The surface this nanobody covers is a short helix and the nearby loops on a bacterial protein annotated as a phosphatidylinositol kinase, of which the sequence here may be one domain. The helix offers nonpolar side chains, while the loops carry several charged ones.

Target sequence: MRSARILNHGQVAGLLEELLDGTFRFSYDPMYLASDKPPISLTLPKSEGPFVAPTLFPYFFGLLSEGSARELQVQTLNIDEDDTFGLLVATGEDTVGSVSIERLT

Starting nanobody: EVQLQESGGGLVQAGGSLRLSCAASGSLPDYGLAGWYRQAPGKQREVVAVILRDGTTRYVDSVKGRFTISRDNAKNTVYLQMNSLKPEDTAVYYCNVRREGNFGVQEWGKGTLVTVSS

The two are predicted to dock like this:
């Protein structure tokens, strides 16, 4: 199981998990839920959660590099191109828009 | 829709304690998130403490170790135990609940004043 903290404008927004069976789970941080900040995606509304999906959520998938940039990451970082969690963490350590991703496990 | 009524505010000396109560007019278990917020004069309302339906709690750093949020679903009441009060805790305290499944649907109490004198 792998997990990452999702930050928005430097504030913890939630936790993204890849479970042992390869499914993904996302939960908002309770303080983020109580704030006036918008949801990180219209498809991930602010609720108690968790959200569960068989593949990486579309919002996070959209943060991944595409085309030749993604191919370069796969080659230079030795990450399987199907390892969307690994690619997300590798790319997301630098801020993508207002969002950053901090690997926990 | 529930109505929320706060009580337990008042004037207290620094270092003292107060217990705030927030009585809901309906079924509190229908709400996935309950919380206490405060607004000091001239400042924006800020979150103080929250409790999820599953009992998970979170606190703003300035109150950790001093304040405890709890909920009693049988009594439809949310509590805030405030210990070691400081003058900077002076504010109007508001109770808030958010509907399970859609935290955009929320209800606010009218507030209760807490004044901490030095």

Residues are numbered sequentially along each chain, not by an antibody scheme. All structures and binding effects described here come from computation, and none is an experimental observation.

At the start, binder Leu33, Tyr37, Val47, Val50, Leu52, Arg58 and Arg98 surround the target's helical Pro30, Met31, Leu33 and Ala34. Binder Phe103 lies along the target loop from Lys46 to Glu48. Each design makes one substitution in the template, meaning the best design so far, and is compared with it.

What does Pro29Lys do in CDR1, where the binder's proline has no lasting contact with the target? The design ranks about level with the template, so proline stays. Lysine finds no steady partner either, which probably explains the indifference.

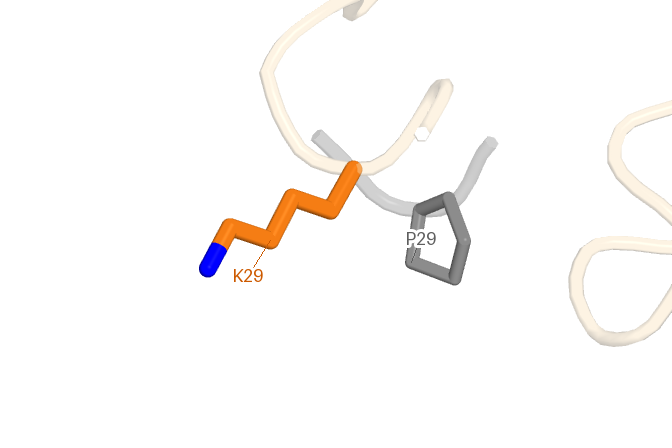
Pro29Lys, with the old side chain gray and the new one orange; target residues, blue in other close-ups, are too distant to appear. Dashes in these pictures mark polar contacts in a single prediction; the description keeps to bonds found in a majority of the models.

Does Tyr59Phe matter, removing the hydroxyl from a CDR2 residue that only grazes target Met31? Predicted binding is essentially unchanged, and tyrosine is kept. Phenylalanine brushes Met31 just as lightly, suggesting that the hydroxyl adds little.

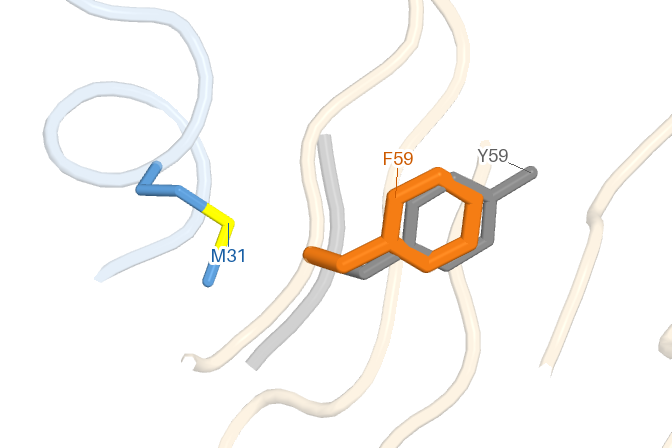
Tyr59Phe beside target Met31.

Binder Arg58, in CDR2, rests against target Pro30 and Met31, so how does Arg58Leu fare? It ranks lower and is dropped. Leucine reaches only Pro30, binder Val50 loses Pro30 and Met31, and binder Leu33 loses target Leu33. Binder Arg98 gains hydrogen bonds to the target backbone and a salt bridge to Asp36, apparently too little to repay the lost packing.

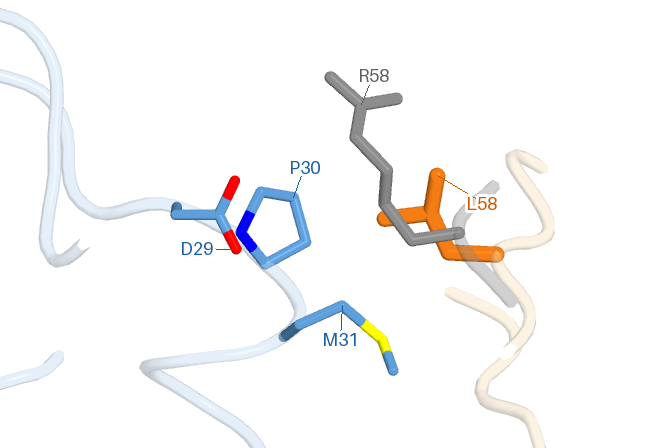
Arg58Leu with target Asp29, Pro30 and Met31.

What about Phe103Tyr in CDR3, where the ring lies against target Leu33, Lys46, Ser47 and Glu48 and the backbone hydrogen-bonds to that of Lys46? The two designs are comparable by the score, and the template stands. Tyrosine preserves all these contacts, and its hydroxyl seems merely tolerated.

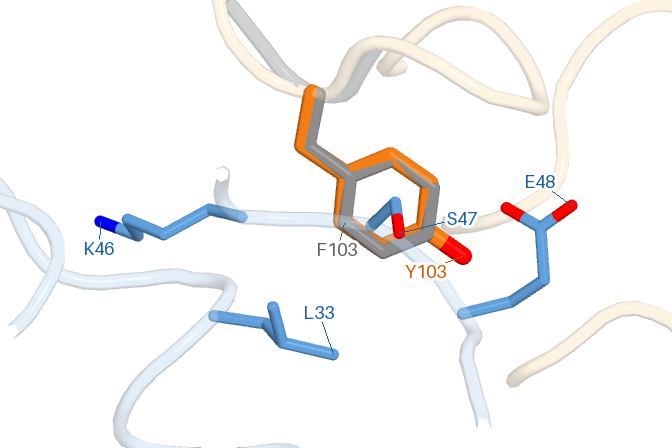
Phe103Tyr with target Leu33, Lys46, Ser47 and Glu48.

What follows from Arg53Glu, a charge reversal at a CDR2 residue that just skims target Glu48? The ranking hardly moves, so arginine remains. Glutamate makes no stable target contact, while binder Arg58 gains a salt bridge to target Asp29. Position 53 appears peripheral.

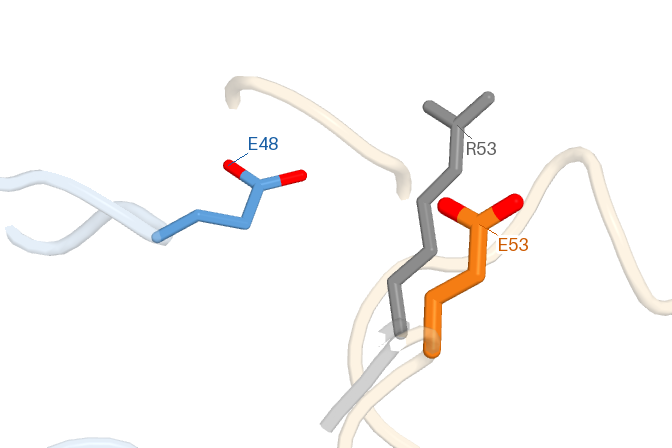
Arg53Glu near target Glu48.

Binder Gly32, in CDR1, also makes only glancing contact with target Glu48, so what does Gly32Glu bring? The modelled interface deteriorates, and the substitution is discarded. Glutamate presses against target Ser47 and Glu48 and hydrogen-bonds to the Glu48 backbone, but it puts two negative charges together. Binder Phe103 also loses target Leu33 and its backbone bond to Lys46. These costs plausibly outweigh new salt bridges from binder Arg53 to Glu48 and Arg98 to Asp36.

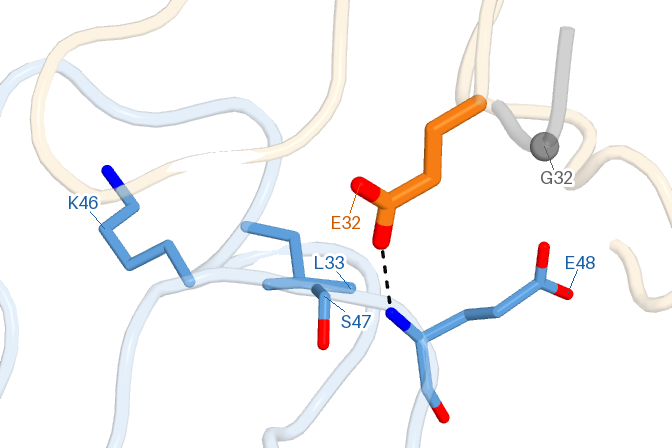
Gly32Glu with target Leu33, Lys46, Ser47 and Glu48.

How does Arg58Asn compare, putting a short neutral amide where arginine meets target Pro30 and Met31? It underperforms in silico and is set aside. Asparagine touches both residues too, so the contacts do not explain the decline.

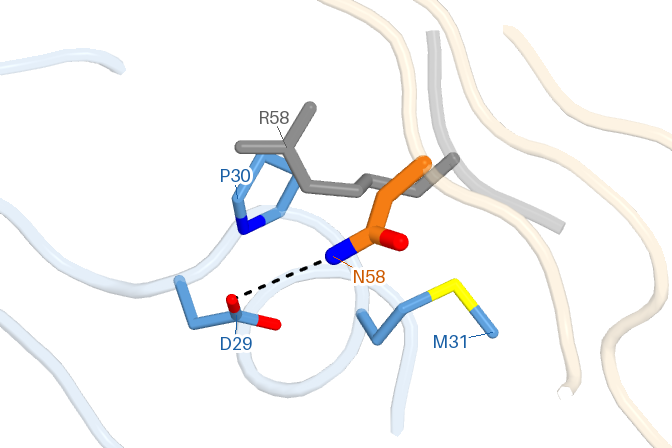
Arg58Asn with target Asp29, Pro30 and Met31.

What happens when Leu52Phe enlarges a CDR2 side chain that sits on target Pro30? This design is predicted to bind more weakly, so leucine stays. The ring reaches target Leu33 as well as Pro30, and binder Arg98 pairs with target Asp36, but binder Val50 loses Pro30 and Met31. A rigid ring may fit poorly here, holding its neighbor off the helix.

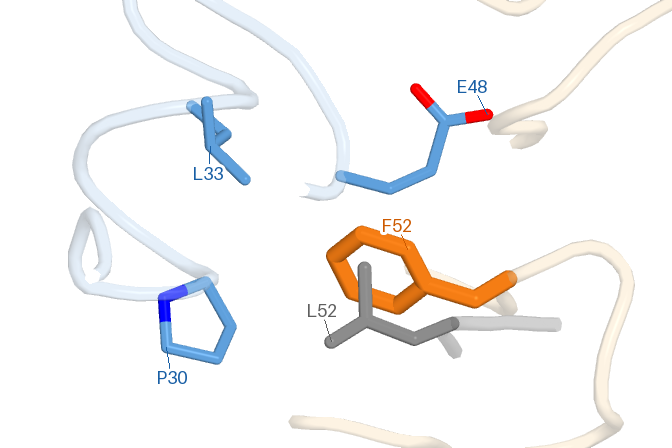
Leu52Phe with target Pro30, Leu33 and Glu48.

Binder Asp54, in CDR2, sits near the similarly charged target Glu48, so what is the effect of Asp54Ser? The design ranks higher and becomes the template. Serine hydrogen-bonds to Glu48 through both backbone and side chain. Binder Leu52 now also reaches target Leu33 and Glu48, Arg98 forms a salt bridge with target Asp36, and binder Glu100 no longer lies close to Glu48. Trading repulsion for hydrogen bonds likely drives the gain, although binder Tyr37 loses its packing against Ala34 and Phe103 its backbone bond to Lys46.

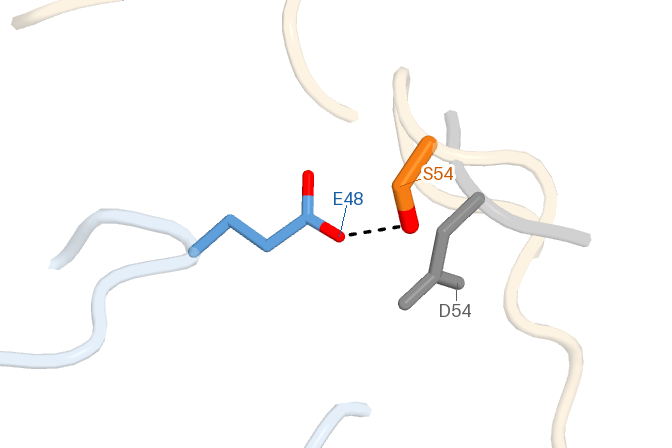
Asp54Ser beside target Glu48.

With Ser54 in place, what does Arg58Asp do where arginine leans on target Pro30 and Met31? It is superior by the score and is carried forward. Aspartate keeps both contacts but sits near the negative target Asp29, so the contacts offer no clear reason for the gain. Leucine and asparagine were tested on an earlier template, which limits comparison with them.

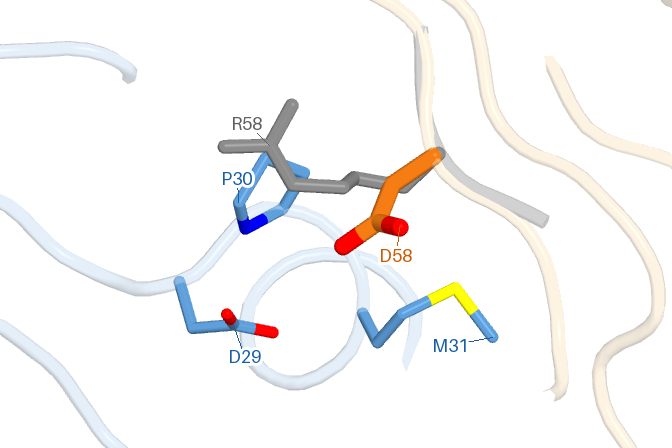
Arg58Asp with target Asp29, Pro30 and Met31.

Binder Phe103 now touches target Leu33, Lys46 and Ser47, so how does the larger ring of Phe103Trp perform? It roughly ties with the template in silico and is not adopted. Tryptophan retains only Lys46, which suggests that this template depends little on the exact packing here.

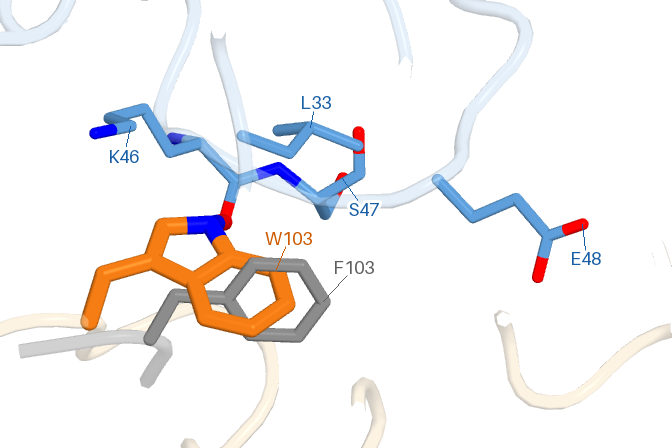
Phe103Trp with target Leu33, Lys46, Ser47 and Glu48.

What does Ser54Thr change by adding a methyl group to the residue that hydrogen-bonds to target Glu48? The design is inferior by the score, and serine is retained. Threonine keeps a side-chain bond and nestles against Glu48, but the backbone bond disappears and binder Leu52 loses target Leu33. The branch probably disturbs the local geometry.

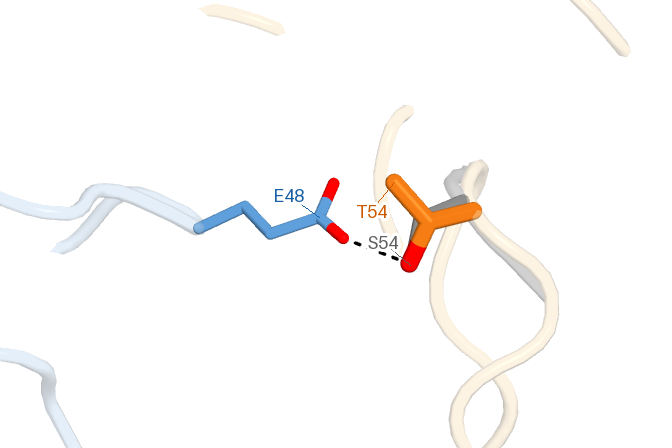
Ser54Thr beside target Glu48.

Binder Val50, in CDR2, now contacts target Pro30, Met31 and Ala34, so what comes of Val50Tyr? It ranks far lower and is rejected. The binder can no longer be placed reliably on the target, leaving no new contacts to interpret. Tyrosine is likely too large for the space against the helix.

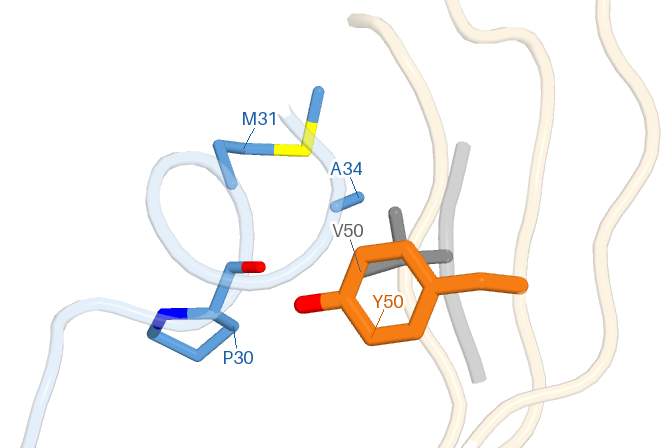
Val50Tyr with target Pro30, Met31 and Ala34.

Does length matter in Asp58Glu, given that aspartate touches target Pro30 and Met31 and lies near Asp29? The modelled interface is about as good as before, and aspartate stays. Glutamate keeps the packing without the close approach to Asp29, hinting that this repulsion costs little.

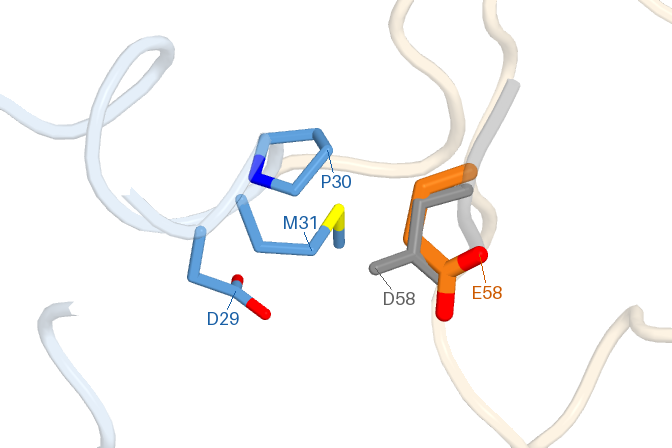
Asp58Glu with target Asp29, Pro30 and Met31.

How does Leu52His fare, now that the leucine lies against target Pro30, Leu33 and Glu48? It is predicted to bind far more weakly, and the template is unchanged. No trustworthy binding arrangement emerges. As with phenylalanine, a ring may be the wrong shape, and histidine's polarity could add a penalty against the nonpolar helix face.

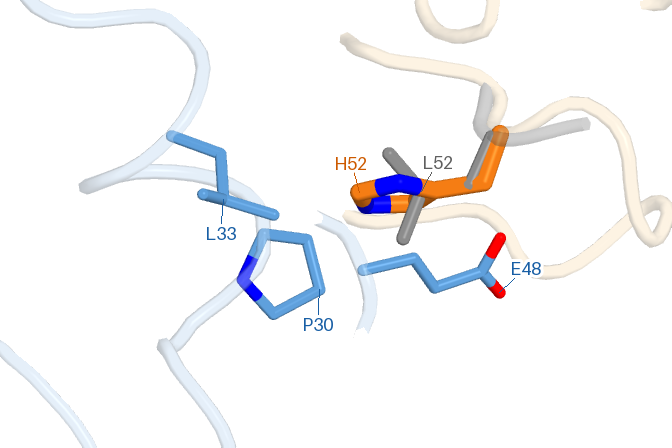
Leu52His laid onto the template's pose, with target Pro30, Leu33 and Glu48.

What does Gly32Leu do in CDR1, where glycine has no persistent target contact in this template? It outperforms the template in silico and is kept. Leucine settles against target Leu33, Ser47 and Glu48, while binder Asn102 gains target Pro39 and binder Val50 loses Met31. Leucine probably fills vacant space without the negative charge that glutamate brings there.

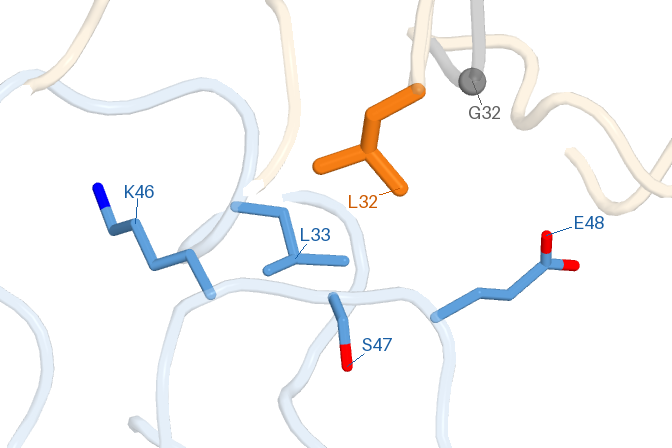
Gly32Leu with target Leu33, Lys46, Ser47 and Glu48.

The best design overall combines Gly32Leu, Asp54Ser and Arg58Asp. It ranks far higher than the starting nanobody, and its interface is predicted with confidence.

Final nanobody: EVQLQESGGGLVQAGGSLRLSCAASGSLPDYLLAGWYRQAPGKQREVVAVILRSGTTDYVDSVKGRFTISRDNAKNTVYLQMNSLKPEDTAVYYCNVRREGNFGVQEWGKGTLVTVSS

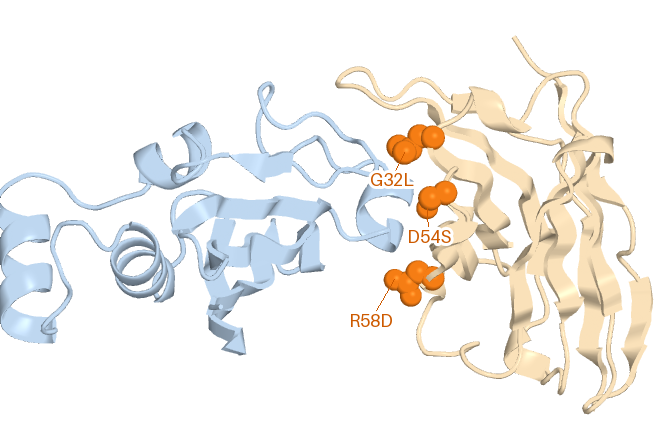
The final complex, with the target pale blue, the binder pale orange and the substituted side chains as orange spheres.

For this target, the predictions favor aliphatic side chains over the helix face from Pro30 to Ala34, supplied by binder Leu32, Leu33, Val47, Val50 and Leu52. Polar contacts surround that core. Binder Tyr37 and Arg98 hydrogen-bond to the backbone of target Ala34, Arg98 and Gln106 engage target Asp36, and Gly101 and Asn102 bond to the backbones of target Lys46 and Leu42, respectively, though no substitution tests these residues.

Near target Glu48, the favored binder residues are uncharged: leucine at 32 and a small, unbranched hydrogen-bonding serine at 54. At binder position 58, aspartate and glutamate do similarly well, for reasons the contacts leave open, while positions 29, 53, 59 and 103 tolerate the changes tried. The predictions argue against acidic residues at 32 or 54, threonine at 54, leucine or asparagine at 58, and rings at 50 or 52, above all tyrosine at 50 and histidine at 52.